Design review of a nanobody against a gammaproteobacterial N-acetyltransferase

The starting design was a 119-residue nanobody that met its target, an N-acetyltransferase from Gammaproteobacteria, with all three CDRs and part of its framework. All structures and binding outcomes here were computed, and none was measured in an assay. Residues are numbered sequentially along each chain, not by an antibody scheme.

Target sequence: MDIDKYRVGLAERKHIRVLPDIERAAAARFPDEVLTPEIRTSTVPVEQLEAAHAEGRLWTAVTATGEPVGFAIAMREADTAFLQEIDVHPAHQKRGLGRQLIAHVIDWAHAQQLAWLTLTTFEYVPWNAPFYSRLGFRKLTECELSRELRERLEEERERGLRQRVAMRLEIGLEPPGDATHATCSRARAS

Starting nanobody sequence: QVKLQESGGGLVQPGESLTLSCAVSVRISDEDVLGWYRQAPGKQREMVASIFSDGDAYYLDSVKGRFTVSRDNTKNTVKLQMNSLKPEDTAIYYCNAWIYEDGKHKQYWGQGTQVTVSS

Here is the predicted structure of the unmutated complex.
Amino acid sequence: MDIDKYRVGLAERKHIRVLPDIERAAAARFPDEVLTPEIRTSTVPVEQLEAAHAEGRLWTAVTATGEPVGFAIAMREADTAFLQEIDVHPAHQKRGLGRQLIAHVIDWAHAQQLAWLTLTTFEYVPWNAPFYSRLGFRKLTECELSRELRERLEEERERGLRQRVAMRLEIGLEPPGDATHATCSRARAS
Amino acid sequence: QVKLQESGGGLVQPGESLTLSCAVSVRISDEDVLGWYRQAPGKQREMVASIFSDGDAYYLDSVKGRFTVSRDNTKNTVKLQMNSLKPEDTAIYYCNAWIYEDGKHKQYWGQGTQVTVSS
């Protein structure tokens, strides 16, 4: 259908200033016990969006008429990619745009020769960790957390977010598997 | 308000099947997300399966291929077909719903139904 046709790709500069509106709209659907009012109105600063755009790590989903309705922003942390934010406007959800945005992030991470794509998200919100699990992300155990991910989760907890988890996707060099690296949960009971 | 009522639990032998059903007291819409959690004695509650209106579903890794979640908006029900049951599937199973109300999703829980798989 013509209304379901979208273009997903690198962001255009003209769309940057409206991306915070998309972020706020997506956050508005969460219940108050999941997002506090303060967090619900917090958005990625425009200067960070501008930097990501200039570096080719900001993607948008755009309607057939040119209106941006979703975005993703990623960053590199040493040898890993981190998905900093992804949002799809509620009126355009359930159309595969989140999956398409993530596919672009994965392609970018692969082009950077990064082995991993990581994120933090709500473990039990159905459109969060369960969604990423269907895309091949695996939840990380405590001993698998990098220092950076551990610090992010603690900062999120201090801000009042609850039941957050870090997840990781292996980028493209070998088939995904949870057994190629030792984890503390698989090593032994102590 | 919104009430979720589970049925279909019981005692079974390993390898047998059970179907859990959950009745939702309000009309289920395409915005709602339905599912099942379980909690074994001494363990944390965990999501077993979740299903969207388009049939897209999440499954806990240990139940993939054995369990199937389904929903019927016209009957206001969500079901969990549990095949090839194992002793480690023993738990209280809770119906869960994220009902879209007033621009937000609100989470609701059933009272739980016991599933016991004997050894």
């Amino acid at each position: 259908m013509d209304i379901d046709k979208y273009r997903v790709g690198l962001a255009e500069r003209k769309h940057i200033r409206v991306l915070p509106d998309i972020e706020r709209a997506a956050a508005a659907r969460f219940p108050d016990e999941v997002l506090t009012p303060e967090i619900r109105t917090s958005t990625v600063p425009v200067e960070q969006l501008e930097a990501a755009h200039a570096e080719g790590r900001l993607w948008t989903a755009v309607t057939a008429t040119g209106e941006p309705v979703g975005f993703a922003i990623a960053m590199r942390e040493a040898d890993t990619a981190f998905l900093q934010e992804i949002d799809v406007h509620p009126a355009h959800q359930k159309r595969g745009l989140g999956r398409q945005l993530i596919a672009h992030v994965i392609d970018w991470a692969h082009a950077q020769q990064l082995a991993w794509l990581t994120l933090t998200t709500f473990e039990y919100v159905p459109w969060n960790a369960p969604f990423y699990s269907r895309l091949g992300f695996r939840k990380l155990t405590e001993c698998e957390l990098s220092r950076e991910l551990r610090e992010r989760l603690e900062e999120e907890r201090e801000r009042g977010l609850r039941q957050r988890v870090a997840m990781r996707l292996e980028i493209g060099l070998e088939p995904p598997g949870d057994a190629t690296h030792a984890t503390c949960s698989r090593a032994r009971a102590s | 308000q919104v009430k979720l009522q589970e049925s279909g639990g019981g005692l079974v032998q390993p390898g047998e099947s059970l179907t859990l059903s959950c009745a939702v007291s309000v009309r289920i819409s395409d915005e709602d997300v339905l599912g099942w959690y379980r909690q074994a004695p001494g363990k944390q509650r965990e999501m077993v399966a979740s299903i969207f209106s388009d049939g897209d579903a999440y499954y806990l890794d240990s139940v993939k291929g054995r369990f199937t979640v389904s929903r019927d908006n016209t009957k206001n029900t969500v079901k969990l077909q549990m095949n090839s049951l194992k002793p480690e599937d023993t738990a209280i199973y809770y119906c869960n719903a994220w009902i879209y109300e007033d621009g937000k999703h609100k989470q609701y829980w059933g009272q739980g139904t016991q599933v016991t798989v004997s050894s």

CDR3 lay across the target's Arg29, the loop that follows it, and a second loop running from Tyr124 to Trp127. Framework residues Tyr37, Arg45 and Met47 gathered around the target's Tyr124. CDR2 reached a helix bearing Pro130, Ser133 and Arg134, while CDR1 met the target's Arg29, Lys94 and Pro126. This design was the initial running best, and each mutant was built on the running best of the time.

The first mutant had arginine in place of Ser50, a CDR2 residue that only grazed the target's Pro126. Predicted binding after this substitution was far weaker, and it was discarded. No reliable placement on the target emerged. A long, charged side chain probably could not be accommodated beside that largely nonpolar loop.

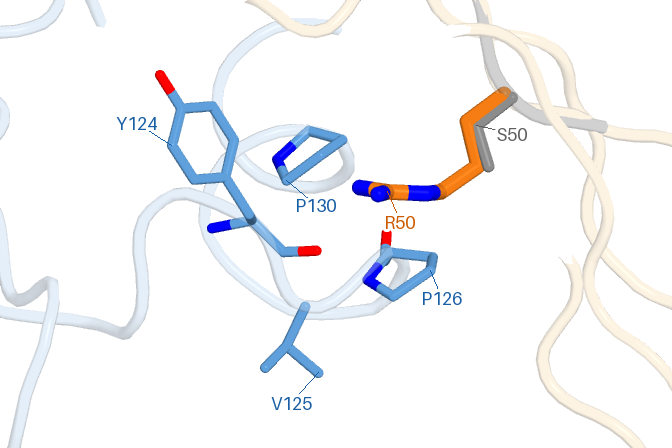
Arginine in place of Ser50, laid onto the earlier pose near target Tyr124, Val125, Pro126 and Pro130, with the old side chain gray, the new one orange and target residues blue. Only one of the repeated predictions is pictured each time, with dashes for its possible hydrogen bonds; some don't hold up in repeat predictions, and the text doesn't count them.

The next mutant combined aspartate in place of Glu31 with tyrosine in place of Lys104. Glu31, in CDR1, had formed salt bridges with the target's Arg29 and Lys94. Lys104, in CDR3, had rested against the target's Arg29 and paired with its Asp32, though near the like charge of Arg40. With both substitutions, the binder was predicted to bind much less tightly, and neither was kept. The complex could not be modelled with confidence. Shortening the acid or removing the positive charge could each have broken ion pairs, but their effects were not separated.

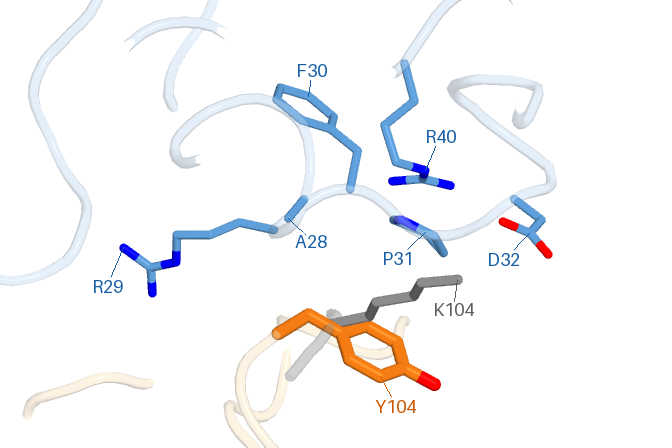
Tyrosine in place of Lys104, with target Ala28 through Asp32 and Arg40.

Threonine in place of Glu31 then came with aspartate in place of His105. That CDR3 histidine had lain against the target's Trp127 and made a backbone-to-backbone hydrogen bond with its Arg29. Following these substitutions, the binder was computed to bind about as strongly as before, and the running best stood. Thr31 made no lasting contact, while Asp105 kept the histidine's contacts and added packing and a salt bridge with Arg29. The new ion pair may have offset those lost, or Glu31 may have contributed little.

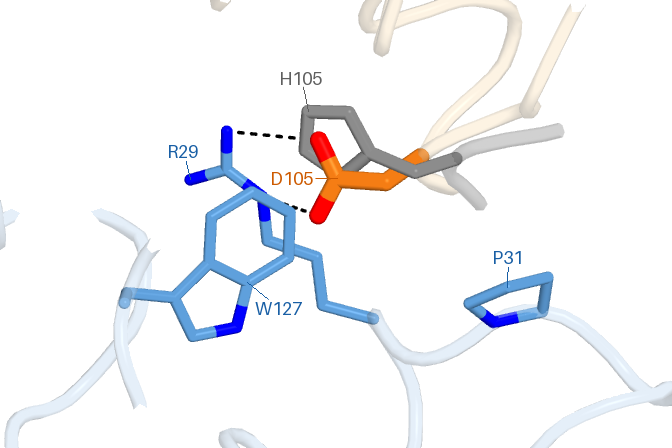
Aspartate in place of His105, with target Arg29, Pro31 and Trp127.

Leucine in place of Tyr100 altered a CDR3 residue that leaned on the target's Arg29. Predicted affinity after this substitution stood above that of the running best, and Leu100 was carried forward. Leucine touched the same arginine, so the contacts did not explain the gain. A smaller aliphatic group may simply have fitted there more easily.

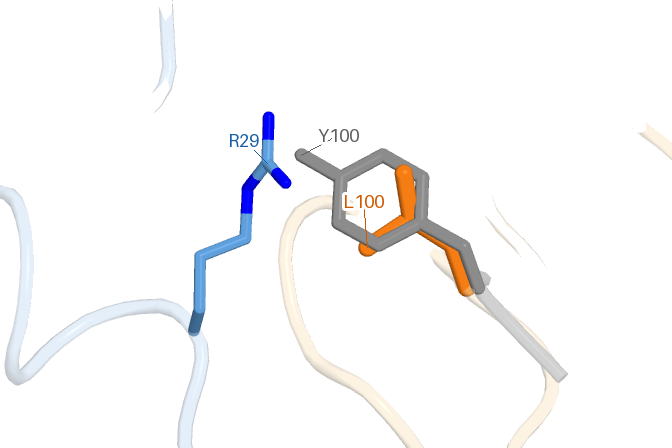
Leucine in place of Tyr100, with target Arg29.

Tyrosine in place of His105 followed, at the position that touched the target's Trp127 and bonded to the backbone of its Arg29. Modelled binding after this substitution was stronger, and the mutant became the running best. Tyr105 preserved both interactions and also pressed against the target's Arg29 and Pro31. The larger ring probably covered more of the surface between the two target loops.

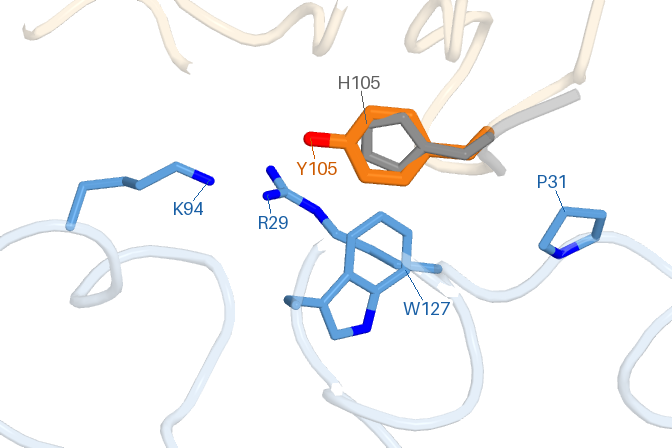
Tyrosine in place of His105, with target Arg29, Pro31, Lys94 and Trp127.

Another mutant carried tyrosine in place of Ala57, a CDR2 residue in marginal contact with the target's Arg134. With it, the binder was expected to bind less tightly, and alanine stayed. The tyrosine made no more contact than the alanine had. Elsewhere, the binder's Phe52 and Asp54 gained contacts, but its Glu31 lost the bridge to Arg29, Tyr37 lost a hydrogen bond to the target's Tyr124 backbone, and Met47 came off that same tyrosine. The added bulk may have disturbed how the binder was seated.

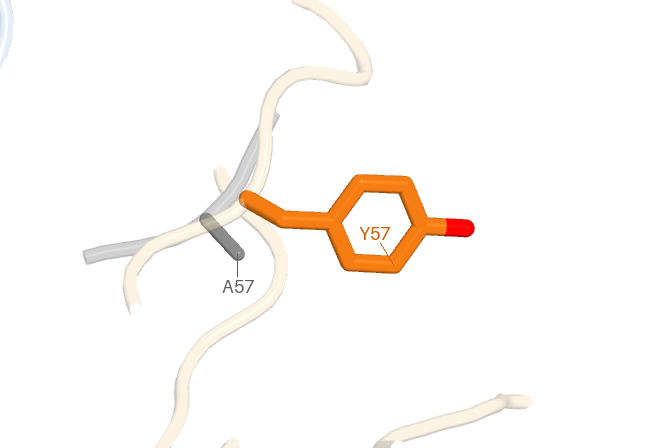
Tyrosine in place of Ala57, with no target residue close enough to be drawn.

Glutamate in place of Gln107 changed a CDR3 residue that brushed the target's Glu33. Following this substitution, the binder was predicted to bind about as strongly as before, and the mutant was set aside. Glu107 had no persistent target contact, and the binder's Tyr37 lost its hydrogen bond to Tyr124. The position seemed too peripheral for its charge to matter much.

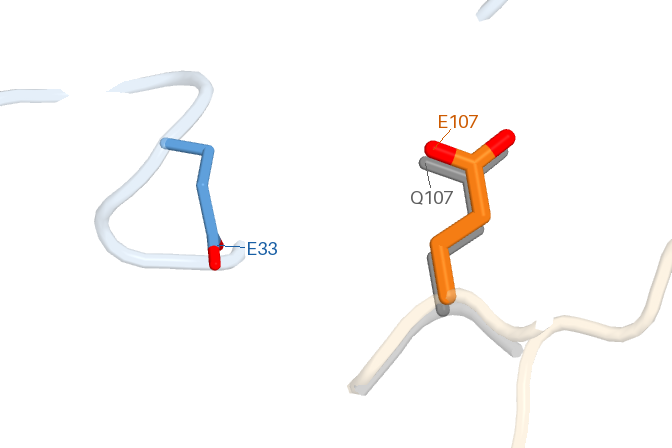
Glutamate in place of Gln107, with target Glu33.

Serine in place of Gly103 added a side chain where CDR3 skimmed the target's Ala28 and Arg29. Computed affinity stood roughly level with that of the running best, which was retained. Serine skimmed the same residues, suggesting that there was room for it but little to engage.

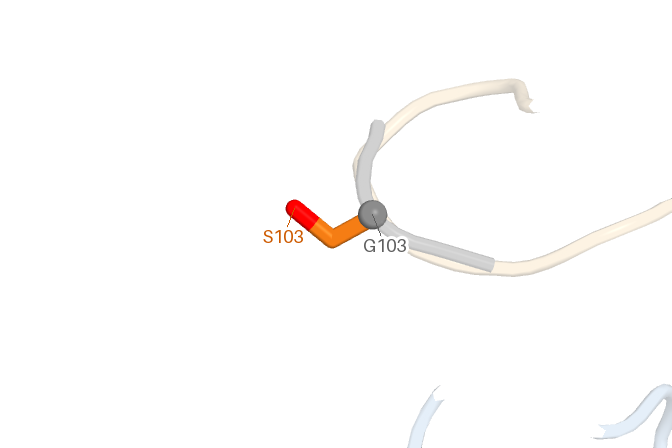
Serine in place of Gly103, with no target residue near enough to be shown.

Proline in place of Gly103 stiffened the same lightly touching stretch of CDR3. Predicted binding after this substitution was about the same, and glycine remained. The backbone of Pro103 hydrogen-bonded to the target's Arg29, and the binder's Asp102 formed a salt bridge with it. However, the binder's Glu31 lost that arginine and its Lys104 left the target's Pro31, so the gains and losses may have cancelled.

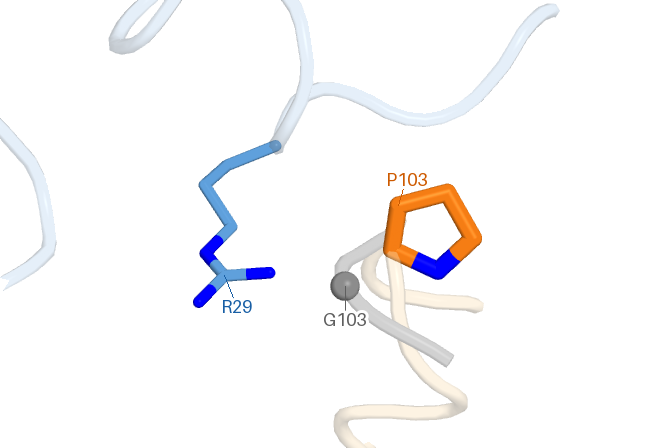
Proline in place of Gly103, with target Arg29.

Serine in place of Tyr105 removed the ring that lay against the target's Arg29, Pro31 and Trp127. With serine, the binder appeared in the model to bind far less tightly, and Tyr105 was kept. Ser105 held the backbone bond, still touched Trp127 and added a hydrogen bond to Arg29, while the binder's Asp30 gained a backbone bond to the target's Lys94. These evidently did not make up for the lost packing on Arg29 and Pro31. Aspartate, also small, had at least offered packing and an opposite charge to Arg29, though in a different background.

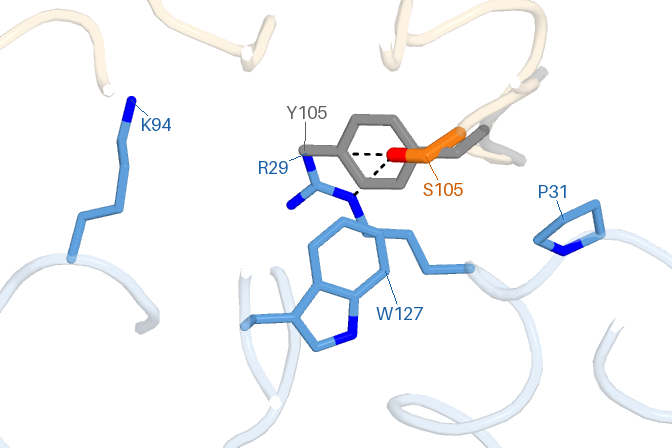
Serine in place of Tyr105, with target Arg29, Pro31, Lys94 and Trp127.

Phenylalanine in place of Val33 was paired with glutamate in place of Gln107. Val33, in CDR1, had sat against the target's Pro126, and Gln107 had only brushed its Glu33. Following these substitutions, the binder was predicted to bind more strongly, and both entered the running best. Phe33 reached the target's Trp127 as well as Pro126, while Glu107 again made no lasting contact. The binder's Phe52 left Pro126, and its Asp54 gained a salt bridge with the target's Arg134. Since Glu107 alone had made little difference, the gain most likely came from the aromatic ring covering more of the nonpolar loop.

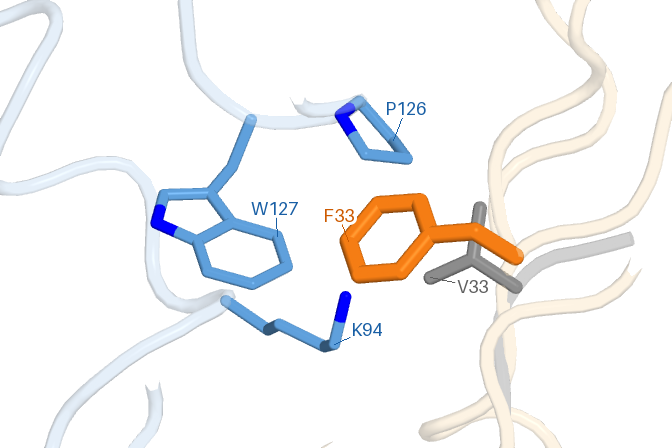
Phenylalanine in place of Val33, with target Lys94, Pro126 and Trp127.

Serine in place of Asp56 removed a CDR2 acid that had both lain against the target's Arg134 and formed a salt bridge with it. Modelled affinity stood about level with that of the running best, and the substitution was not adopted. Ser56 hydrogen-bonded to the arginine instead. With the binder's Asp54 also paired to Arg134, the charge at position 56 may have been redundant.

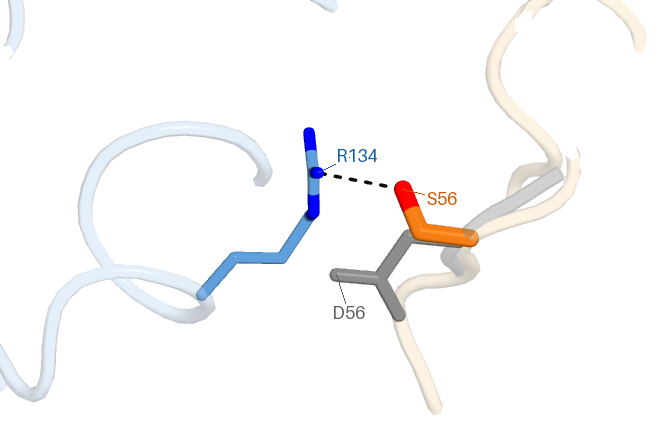
Serine in place of Asp56, with target Arg134.

Tyrosine in place of Gly103 put a large ring at the position skirting the target's Ala28 and Arg29. Expected binding after this substitution was about the same, and the running best was unchanged. Tyr103 bonded to Arg29 through its backbone, the binder's Ser53 met the target's Lys94, and its Glu31 lost the bridge to Arg29. As with serine and proline, the side chain seemed to find little to hold.

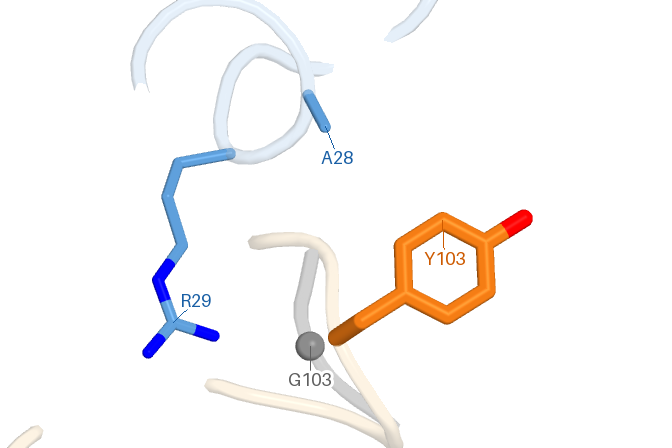
Tyrosine in place of Gly103, with target Ala28 and Arg29.

Glutamine in place of Asp30 came together with methionine in place of Trp98. Asp30, in CDR1, had been in faint contact with the target's Lys94, whereas Trp98, in CDR3, had nestled among its Pro31, Val125, Pro126 and Trp127. With these substitutions, the binder was computed to bind much less tightly, and both were dropped. The pose shifted, leaving Met98 against the target's Pro126 and Pro130 and Gln30 without a steady partner. The binder's Glu31 lost Arg29, and its Lys104 lost Pro31. Removing the tryptophan was the likelier cause, although this mutant did not isolate it.

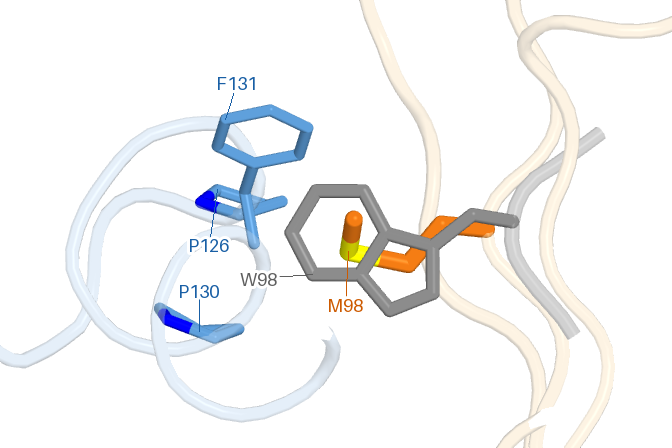
Methionine in place of Trp98, with the old binder laid onto the new pose and target Pro126, Pro130 and Phe131 drawn.

Isoleucine in place of Trp98 changed that same residue between the target's loops on its own. Following this substitution, the binder was predicted to bind far more weakly, and tryptophan stayed. No dependable pose was found. Hydrophobic character alone was apparently insufficient, and the broad indole was probably needed to span Pro31 and the Val125 to Trp127 stretch.

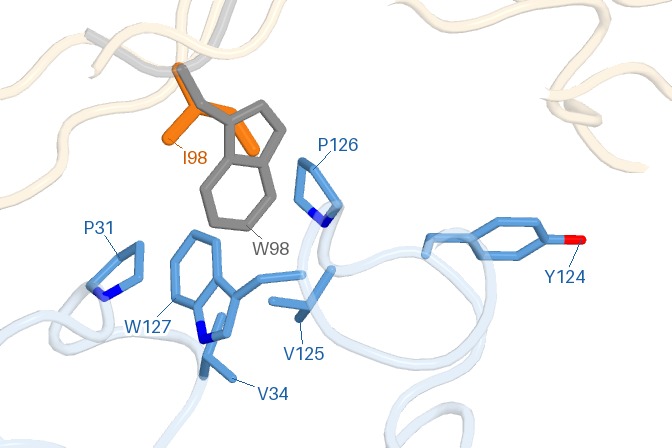
Isoleucine in place of Trp98, laid onto the earlier pose, with target Pro31, Val34 and Tyr124 through Trp127.

Glycine in place of Asp56 was combined with isoleucine in place of Leu100, residues that had engaged the target's Arg134 and Arg29, respectively. Predicted affinity stood about level with that of the running best, and neither substitution was kept. Gly56 scarcely reached Arg134, Ile100 had no stable contact, and the binder's Phe52 gained the target's Phe131. Neither original contact seemed essential, unless the new one compensated.

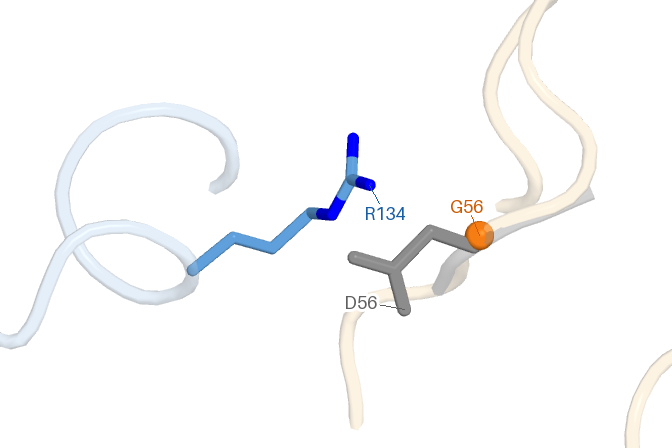
Glycine in place of Asp56, with target Arg134.

The best design overall carried Phe33, Leu100, Tyr105 and Glu107. It was predicted to bind far more strongly than the starting design, with a confidently modelled interface.

Final nanobody sequence: QVKLQESGGGLVQPGESLTLSCAVSVRISDEDFLGWYRQAPGKQREMVASIFSDGDAYYLDSVKGRFTVSRDNTKNTVKLQMNSLKPEDTAIYYCNAWILEDGKYKEYWGQGTQVTVSS

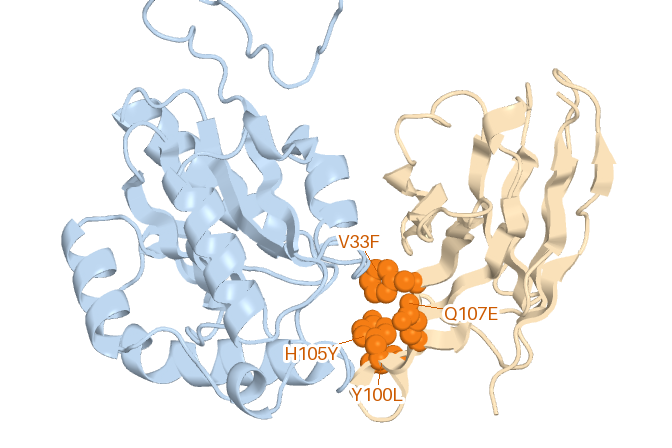
The whole final complex, with the target pale blue, the binder pale orange and the side chains that differ from the start as orange spheres.

The predictions favored, above all, aromatic coverage of the target's Pro31 and Val125 to Trp127 surface. That meant tryptophan at binder position 98, phenylalanine at 33, and tyrosine at 105, lying against Arg29 and Trp127 with its backbone bonded to Arg29. Leucine was preferred to tyrosine at 100. The binder's Tyr37, Met47, Phe52 and Tyr58 completed the interface along the target's Tyr124 and the helix from Pro130 to Arg134, but were never substituted.

Among the charged contacts, Lys104 opposite the target's Asp32 looked prudent to keep, although it was never changed alone. The binder's Glu31 bridge to Arg29 and Asp56 bridge to Arg134 could each be lost at little predicted cost, and positions 103 and 107 tolerated what was tried. The predictions argued against arginine at 50, tyrosine at 57, serine at 105 and smaller aliphatic side chains at 98.